# Reshaping a minibinder's interface with SigW

The target was the ECF RNA polymerase sigma factor SigW from Ktedonobacterales, and the starting design was a helical minibinder of 76 residues.

Target sequence: MSESQVAIIAAWQQGDEQAVRTLFNLHYPRLVQLAVLSGLPPEEAKDCAQEAFLRSFEHRNQLRDLTAFPLWFQRITTRHILNTIKARQRHRHVPLDETNELSEDWQRTRIPLPDEIAISTERQEHLWQCVQALPAHYRVPLVLRYYDDLSLREVADILGKREGTIRVLIHRALQRLRATSQETSSLQKLVQFSRQDRLMTSRQAMEAK

Starting design: MDEETKKLYEKFREKGYSDEEIEYLFPEKALDPAYLYEKFREKGYSEEEAKEMAKEQAENKRKIVEVFIEVLDKKQ

Here is the predicted structure of the unmutated complex.
Amino acid sequence: MSESQVAIIAAWQQGDEQAVRTLFNLHYPRLVQLAVLSGLPPEEAKDCAQEAFLRSFEHRNQLRDLTAFPLWFQRITTRHILNTIKARQRHRHVPLDETNELSEDWQRTRIPLPDEIAISTERQEHLWQCVQALPAHYRVPLVLRYYDDLSLREVADILGKREGTIRVLIHRALQRLRATSQETSSLQKLVQFSRQDRLMTSRQAMEAK
Amino acid sequence: MDEETKKLYEKFREKGYSDEEIEYLFPEKALDPAYLYEKFREKGYSEEEAKEMAKEQAENKRKIVEVFIEVLDKKQ
């Protein structure tokens, strides 16, 4: 960590308005994306990201070694996002393992894509729709390991699980992604064939008259 | 770009993805063990810890990327 990075964190810790704004602008977009990918609707994800940043600021005096800021900040903000997801699921009175079955709201909620790419949205949307269709207990470990440069140890600590458990959850998440993609493709082909068959049958009946 | 990341990018290109599409989903730096090592060192891990964590993370991300390639390849 550079001396200028430590100085910004020290100023943030003292409540310096410019330092607070600098750190917010640096981290807010990533926190929003992490919240969306973890399963929050976009409007809730924006609020959650703001709250996660605020929570880190409220606890800033717990940070005694400023060089520990990146790990400390990542832990506090990620745990807030996860707590928000858990609270949302309890409010809905739906078991975690049933989120796929109730995902009409999830299907209507598009994952925000980074502004950097606009040229192949359908393929990226399909991938993220498959990820969003995962049960949360598979989706969250996968997103944390993929998106946010978290080590296996860090994900295990955040989720309160053993590293071996996280490996198993990610393996199962990936197997489920493979299966979901194959089922979607097969169903789409079957629907297209059925539509063509109905049109041909209707046309043949009219011609016989 | 390391050899394993280069092989992943070649698989994407063989399937017709543009370099911009590949970079959007799988930023080259995010798969690079040297980049990951620096990120873990910035978090305060020792040299030995950061080396092992970076290697494990790179291997794990490559496995995830290969599954994402399969899902993208089968999109209709």

The binder's fourth helix lay along the target, setting Ile64, Val67, Phe68 and Val71 against a largely hydrophobic surface formed by the target's Leu127, Leu142, Tyr146, Leu174 and Leu177. Its second helix reached the target's Arg123 and Gln124, while polar side chains in and around its third and fourth helices met the target's Arg145, Asp149, Arg153 and Glu154.

All structures and outcomes here were computed, with nothing measured in a laboratory. Each candidate was built on and compared with the reference, the best design up to that point.

## 1. F26A+I64P

Applied to the starting design, F26A+I64P was predicted to be highly detrimental to binding, and no reliable complex emerged. The binder's Phe26 and Ile64 had both touched the target's Tyr146, with Ile64 also reaching Leu142 and Leu174. Proline may have disrupted the fourth helix, though its effect was not separated from that of F26A.

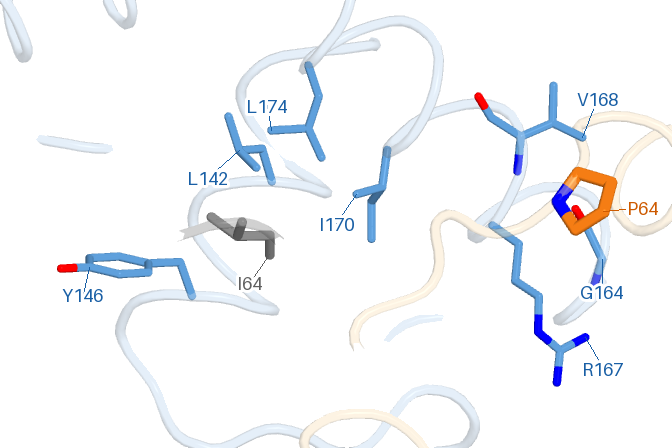
I64P overlaid on the earlier pose near the target's Leu142, Tyr146 and Leu174, with the old side chain gray, the new one orange and target residues blue. The close-ups each come from a single predicted structure, whose polar contacts are dashed; a bond that most other predictions lack is treated as absent in the text.

## 2. Y24I+F68L

The Y24I+F68L variant showed much poorer predicted binding and could not be placed with confidence. The binder's Tyr24 had rested against the target's Leu113, Pro114 and Gln124, and its Phe68 against Leu127, Tyr146 and Leu177. Either smaller side chain could have left a gap.

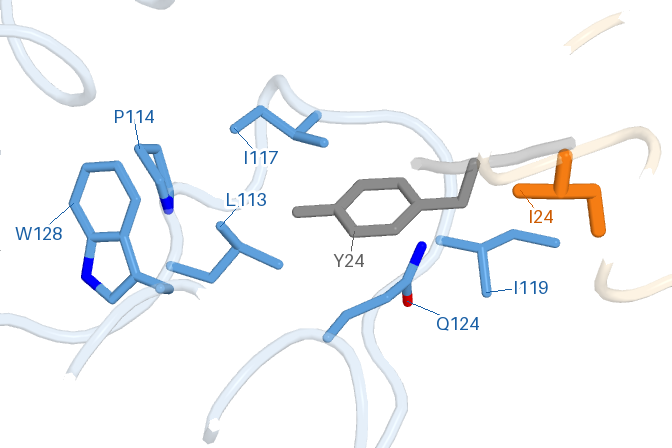
Y24I with the target's Leu113, Pro114 and Gln124.

## 3. S18D+E21D+L25F+E70V

Carrying S18D+E21D+L25F+E70V, the binder formed a far weaker modelled interaction than the reference, with no dependable pose. Its Glu21 and Glu70 had made salt bridges with the target's Arg123 and Arg178, respectively. The mutations shortened the first acid, removed the second and enlarged the binder's Leu25 beside the target's Gln124. Position 18 had no lasting contact, and no single cause could be identified.

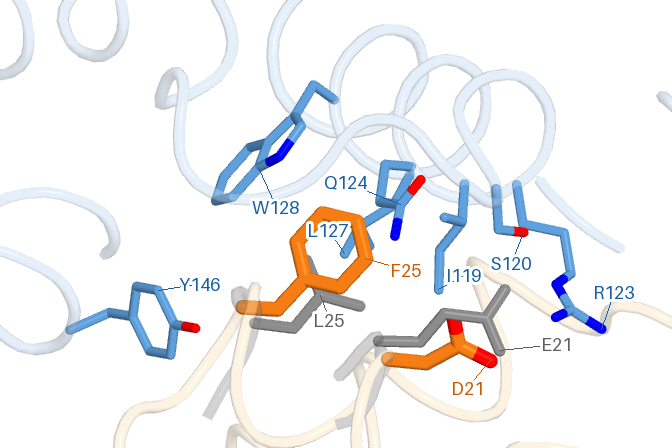
L25F and E21D overlaid on the earlier pose near the target's Arg123, Gln124 and Tyr146.

## 4. K43S+V71I

K43S+V71I was predicted to harm binding severely, leaving the pose uncertain. The binder's Lys43 had formed a salt bridge with the target's Glu154 and hydrogen bonds with Gln74 and the Asp149 backbone, a network that short, neutral serine could hardly reproduce. Isoleucine at binder position 71 may also have crowded the target's Leu127, Leu177 and Ser181.

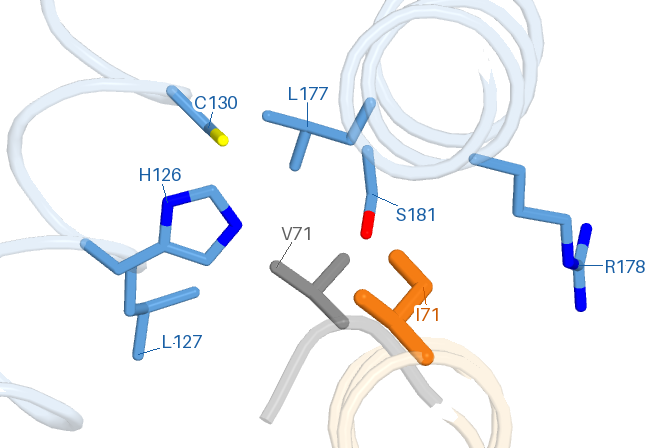
V71I overlaid on the earlier pose near the target's Leu127, Leu177 and Ser181.

## 5. Y45E+E49W

The Y45E+E49W variant showed far poorer computed binding, without a credible pose. The binder's Tyr45 had hydrogen-bonded to the target's Glu154, and its Glu49 had paired with Arg153. The mutations probably spoiled this charge match, putting an acid near the target's glutamate and removing one from beside its arginine.

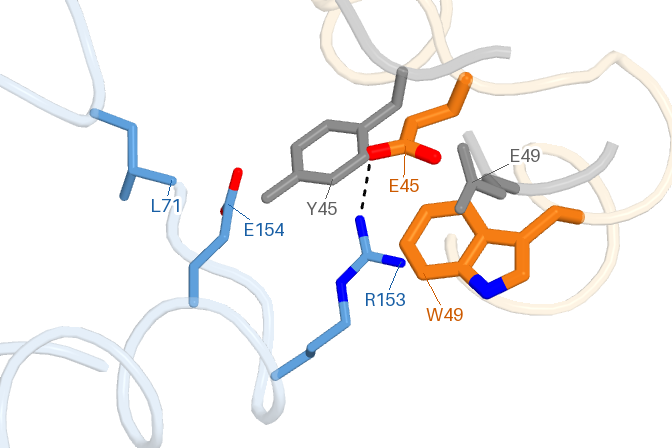
Y45E and E49W with the target's Arg153 and Glu154.

## 6. E56V

With E56V, the predicted interaction was much weaker than the reference's, and the binder found no reliable placement. Valine removed the salt bridge from the binder's Glu56 to the target's Arg145. In this background, that arginine may have needed Glu56 as its acidic partner.

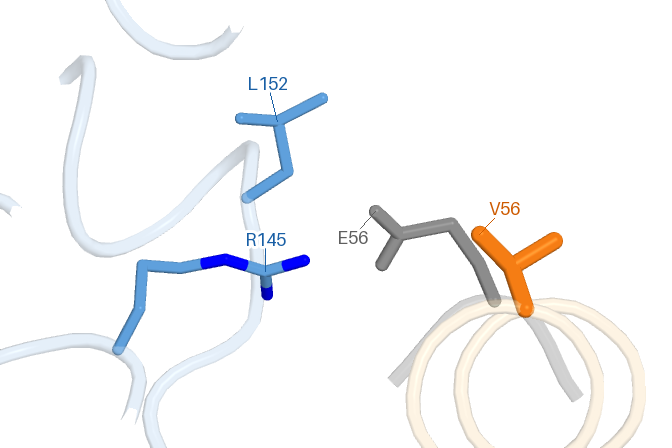
E56V overlaid on the earlier pose near the target's Arg145 and Leu152.

## 7. N60D

N60D was predicted to benefit binding and became the reference. The binder's Asn60 already lay against the target's Arg145. Aspartate, nearly identical in shape, kept that contact and added a salt bridge, the likely source of the gain. The binder's Met53 also came into contact with the target's Ser151.

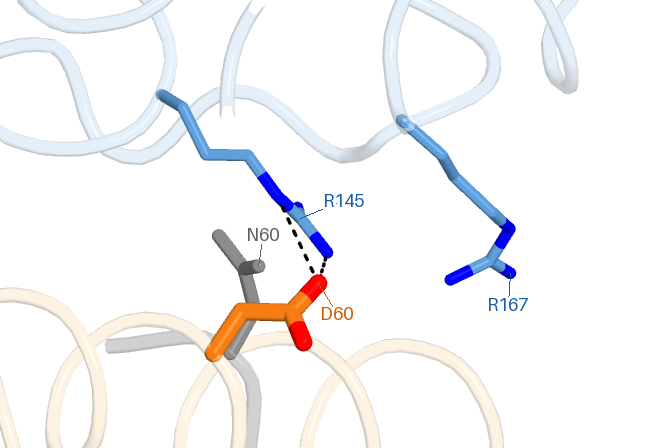
N60D with the target's Arg145 and Arg167.

## 8. F26I+E28A+K63E+L72I

The F26I+E28A+K63E+L72I variant showed better predicted binding, and all four mutations were carried forward. The binder's Ile72 kept the contact with the target's Arg123 and also reached Leu127. Binder position 26 gave up its contact with the target's Tyr146, while positions 28 and 63 had no persistent contact before or after. The added hydrophobic packing may have helped, but no mutation was tested alone.

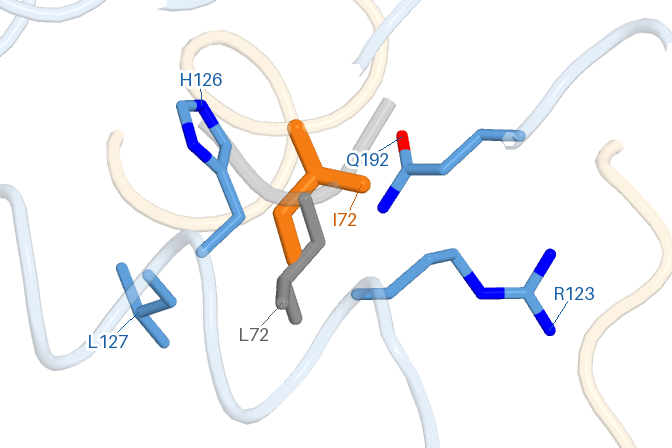
L72I with the target's Arg123 and Leu127.

## 9. M53L+Q57I+K61L+F68L

Carrying M53L+Q57I+K61L+F68L, the binder formed a far weaker predicted interaction and lacked a trustworthy pose. Isoleucine could not replace the hydrogen bonds from the binder's Gln57 to the target's Arg145 and the backbone of Asp148 and Leu150. The binder also lost the Phe68 ring, which now reached the target's Trp128 and Val131 too. Its Met53 had touched the target's Ser151 and Arg153, whereas its Lys61 had only grazed the surface. Several losses may have combined.

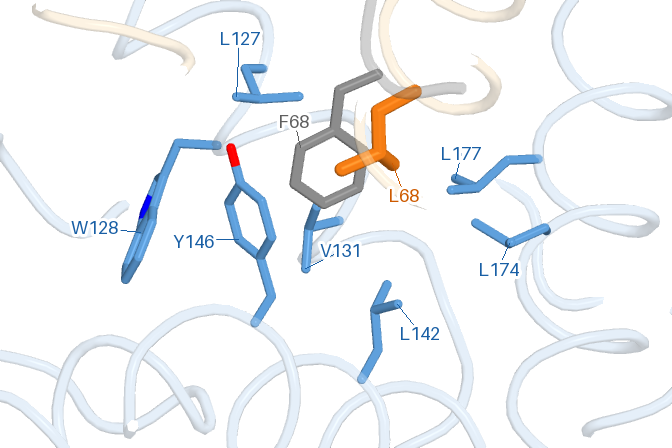
F68L with the target's Leu127, Trp128, Val131, Tyr146 and Leu177.

## 10. L36H+E56T

L36H+E56T was predicted to be beneficial, and this candidate became the reference. The binder's His36, like the leucine before it, only brushed the target's Asp149, and its Thr56 gave up salt bridges to Arg145 and Arg167. These contacts did not explain the gain. Elsewhere, however, the binder's Lys61 gained hydrogen bonds to the target's Arg145 and Tyr146 backbone, and its Phe68 reached Leu142. Unlike in the E56V candidate, the binder now had Asp60, which plausibly made Glu56 dispensable.

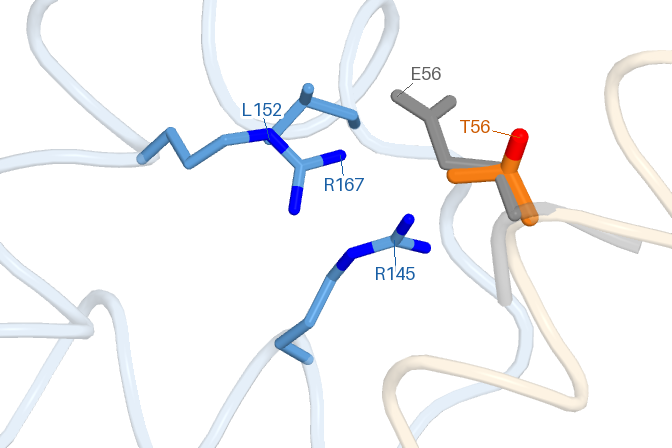
E56T with the target's Arg145 and Arg167.

## 11. Y24I+T56E

The Y24I+T56E variant showed essentially unchanged predicted binding and was not adopted. Binder position 24 lost its packing and hydrogen bond with the target's Trp128, while the restored Glu56 formed a salt bridge with the target's Arg167. The effects may have cancelled, or both may have been small. This tolerance cast suspicion on F68L in candidate 2, although the backgrounds differed.

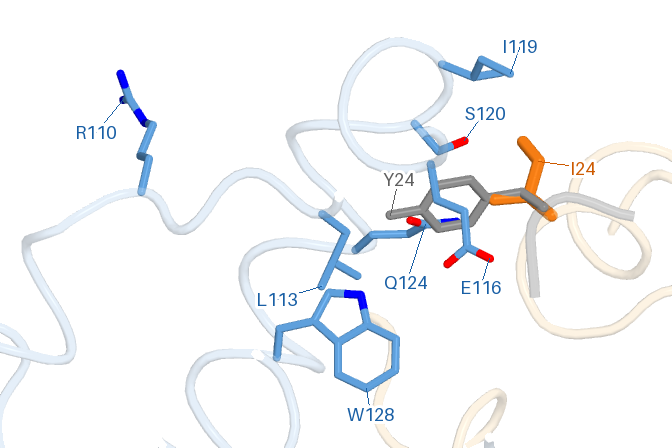
Y24I with the target's Ile119, Ser120, Gln124 and Trp128.

## 12. Y24T+L25Y

With Y24T+L25Y, the modelled interaction roughly matched that of the reference, which was retained. The binder's Thr24 hydrogen-bonded to the target's Gln124, and its Tyr25 lay against Gln124 and Leu127 while preserving a backbone hydrogen bond to Tyr146. These contacts may have compensated for those both positions lost with the target's Trp128.

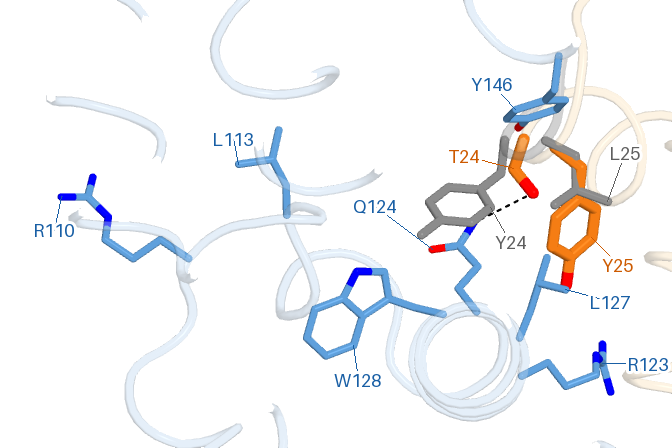
Y24T and L25Y with the target's Gln124, Leu127, Trp128 and Tyr146.

## 13. M53N+K61E

M53N+K61E was predicted to be strongly detrimental. Binder position 53 stayed in marginal contact with the target's Ser151. Position 61, however, lost its hydrogen bonds to the backbone of the target's Arg145, Tyr146 and Asp148, and brought a negative charge close to Asp149. Glutamate cannot donate to backbone carbonyls as lysine does, making K61E the likelier cause.

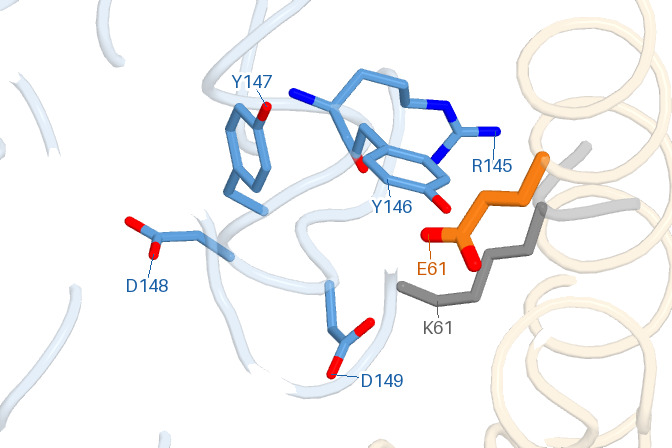
K61E with the target's Arg145, Tyr146, Asp148 and Asp149.

## 14. D60N

The D60N variant showed much poorer predicted binding. The binder's Asn60 still touched the target's Arg145 but lost the salt bridges to Arg145 and Arg167. The pose shifted, and the binder's Tyr24 parted from the target's Trp128. This reversal supported the value of a negative charge at position 60, perhaps especially with Glu56 gone.

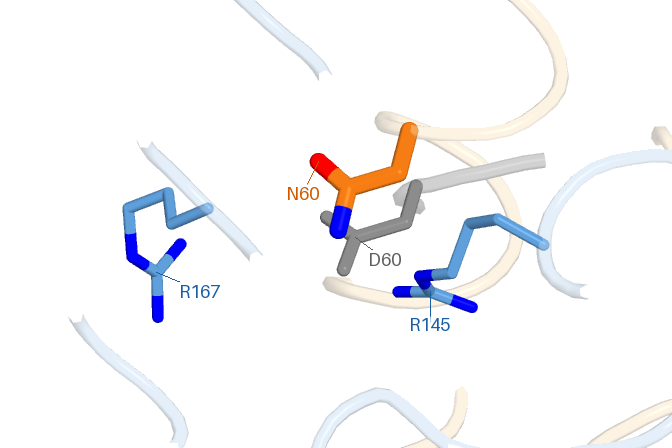
D60N with the target's Arg145 and Arg167.

## 15. K61L+F68L

Carrying K61L+F68L, the binder formed a far weaker computed interaction than the reference. Its Leu61 touched the target's Tyr146 but lost the hydrogen bonds to the target backbone. Its Leu68 kept the target's Leu127 and Tyr146 but no longer reached Trp128, Val131, Leu142 or Leu177, suggesting an underfilled pocket. New contacts elsewhere, including a salt bridge from the binder's Lys39 to the target's Asp149, evidently did not compensate.

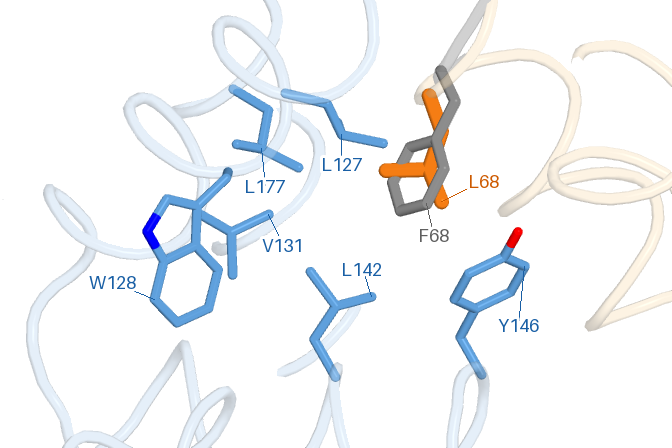
F68L with the target's Leu127, Trp128, Val131, Leu142, Tyr146 and Leu177.

## 16. E21T

E21T was predicted to be neutral for binding and was not kept. In this reference, the binder's Glu21 only skimmed the target's Arg123, and threonine made no lasting contact. There was apparently little to lose.

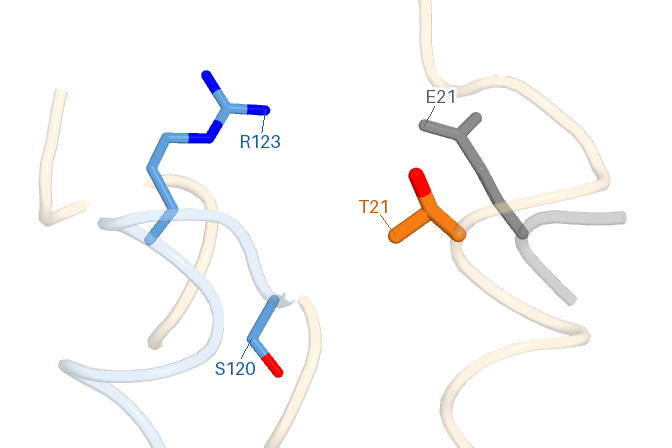
E21T with the target's Ser120 and Arg123.

## The final design and what the predictions favor

The best design was candidate 10, carrying F26I+E28A+L36H+E56T+N60D+K63E+L72I. It had a confidently modelled interface and far better predicted binding than the starting design.

Final design: MDEETKKLYEKFREKGYSDEEIEYLIPAKALDPAYHYEKFREKGYSEEEAKEMAKTQAEDKREIVEVFIEVIDKKQ

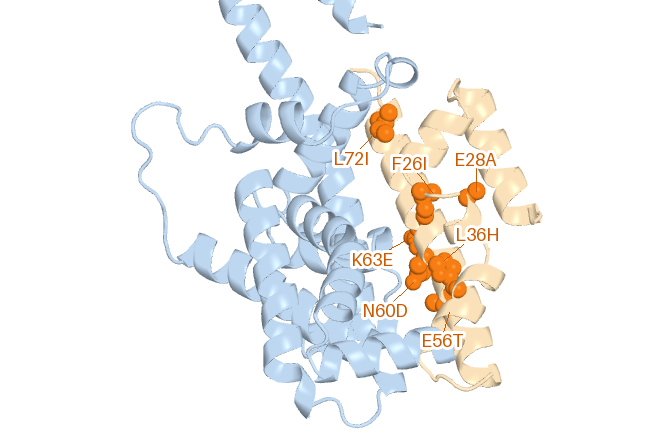
The final complex, with the target pale blue, the binder pale orange and side chains that differ from the start as orange spheres.

The clearest predicted preference was for an acid at binder position 60, facing the target's Arg145 and Arg167. With Asp60 present, position 56 accepted threonine or glutamate. The predictions also favored a large aromatic at binder position 68, flanked by the hydrophobic Ile64, Val67, Val71 and Ile72, and lysine at position 61 to hydrogen-bond with the target backbone. Every candidate replacing Phe68 or Lys61 fared far worse, though neither was changed alone.

Combined mutations likewise suggested keeping the binder's Lys43 and Tyr45 for the target's Glu154, its Glu49 for Arg153, its Gln57 for Arg145 and its Glu70 for Arg178. Binder positions 21, 24 and 25 were more forgiving in the final background. Overall, the predictions favored avoiding proline in the fourth helix, a smaller side chain at position 68, acids at positions 45 and 61, and any change that left the target's Arg145 without an acidic partner.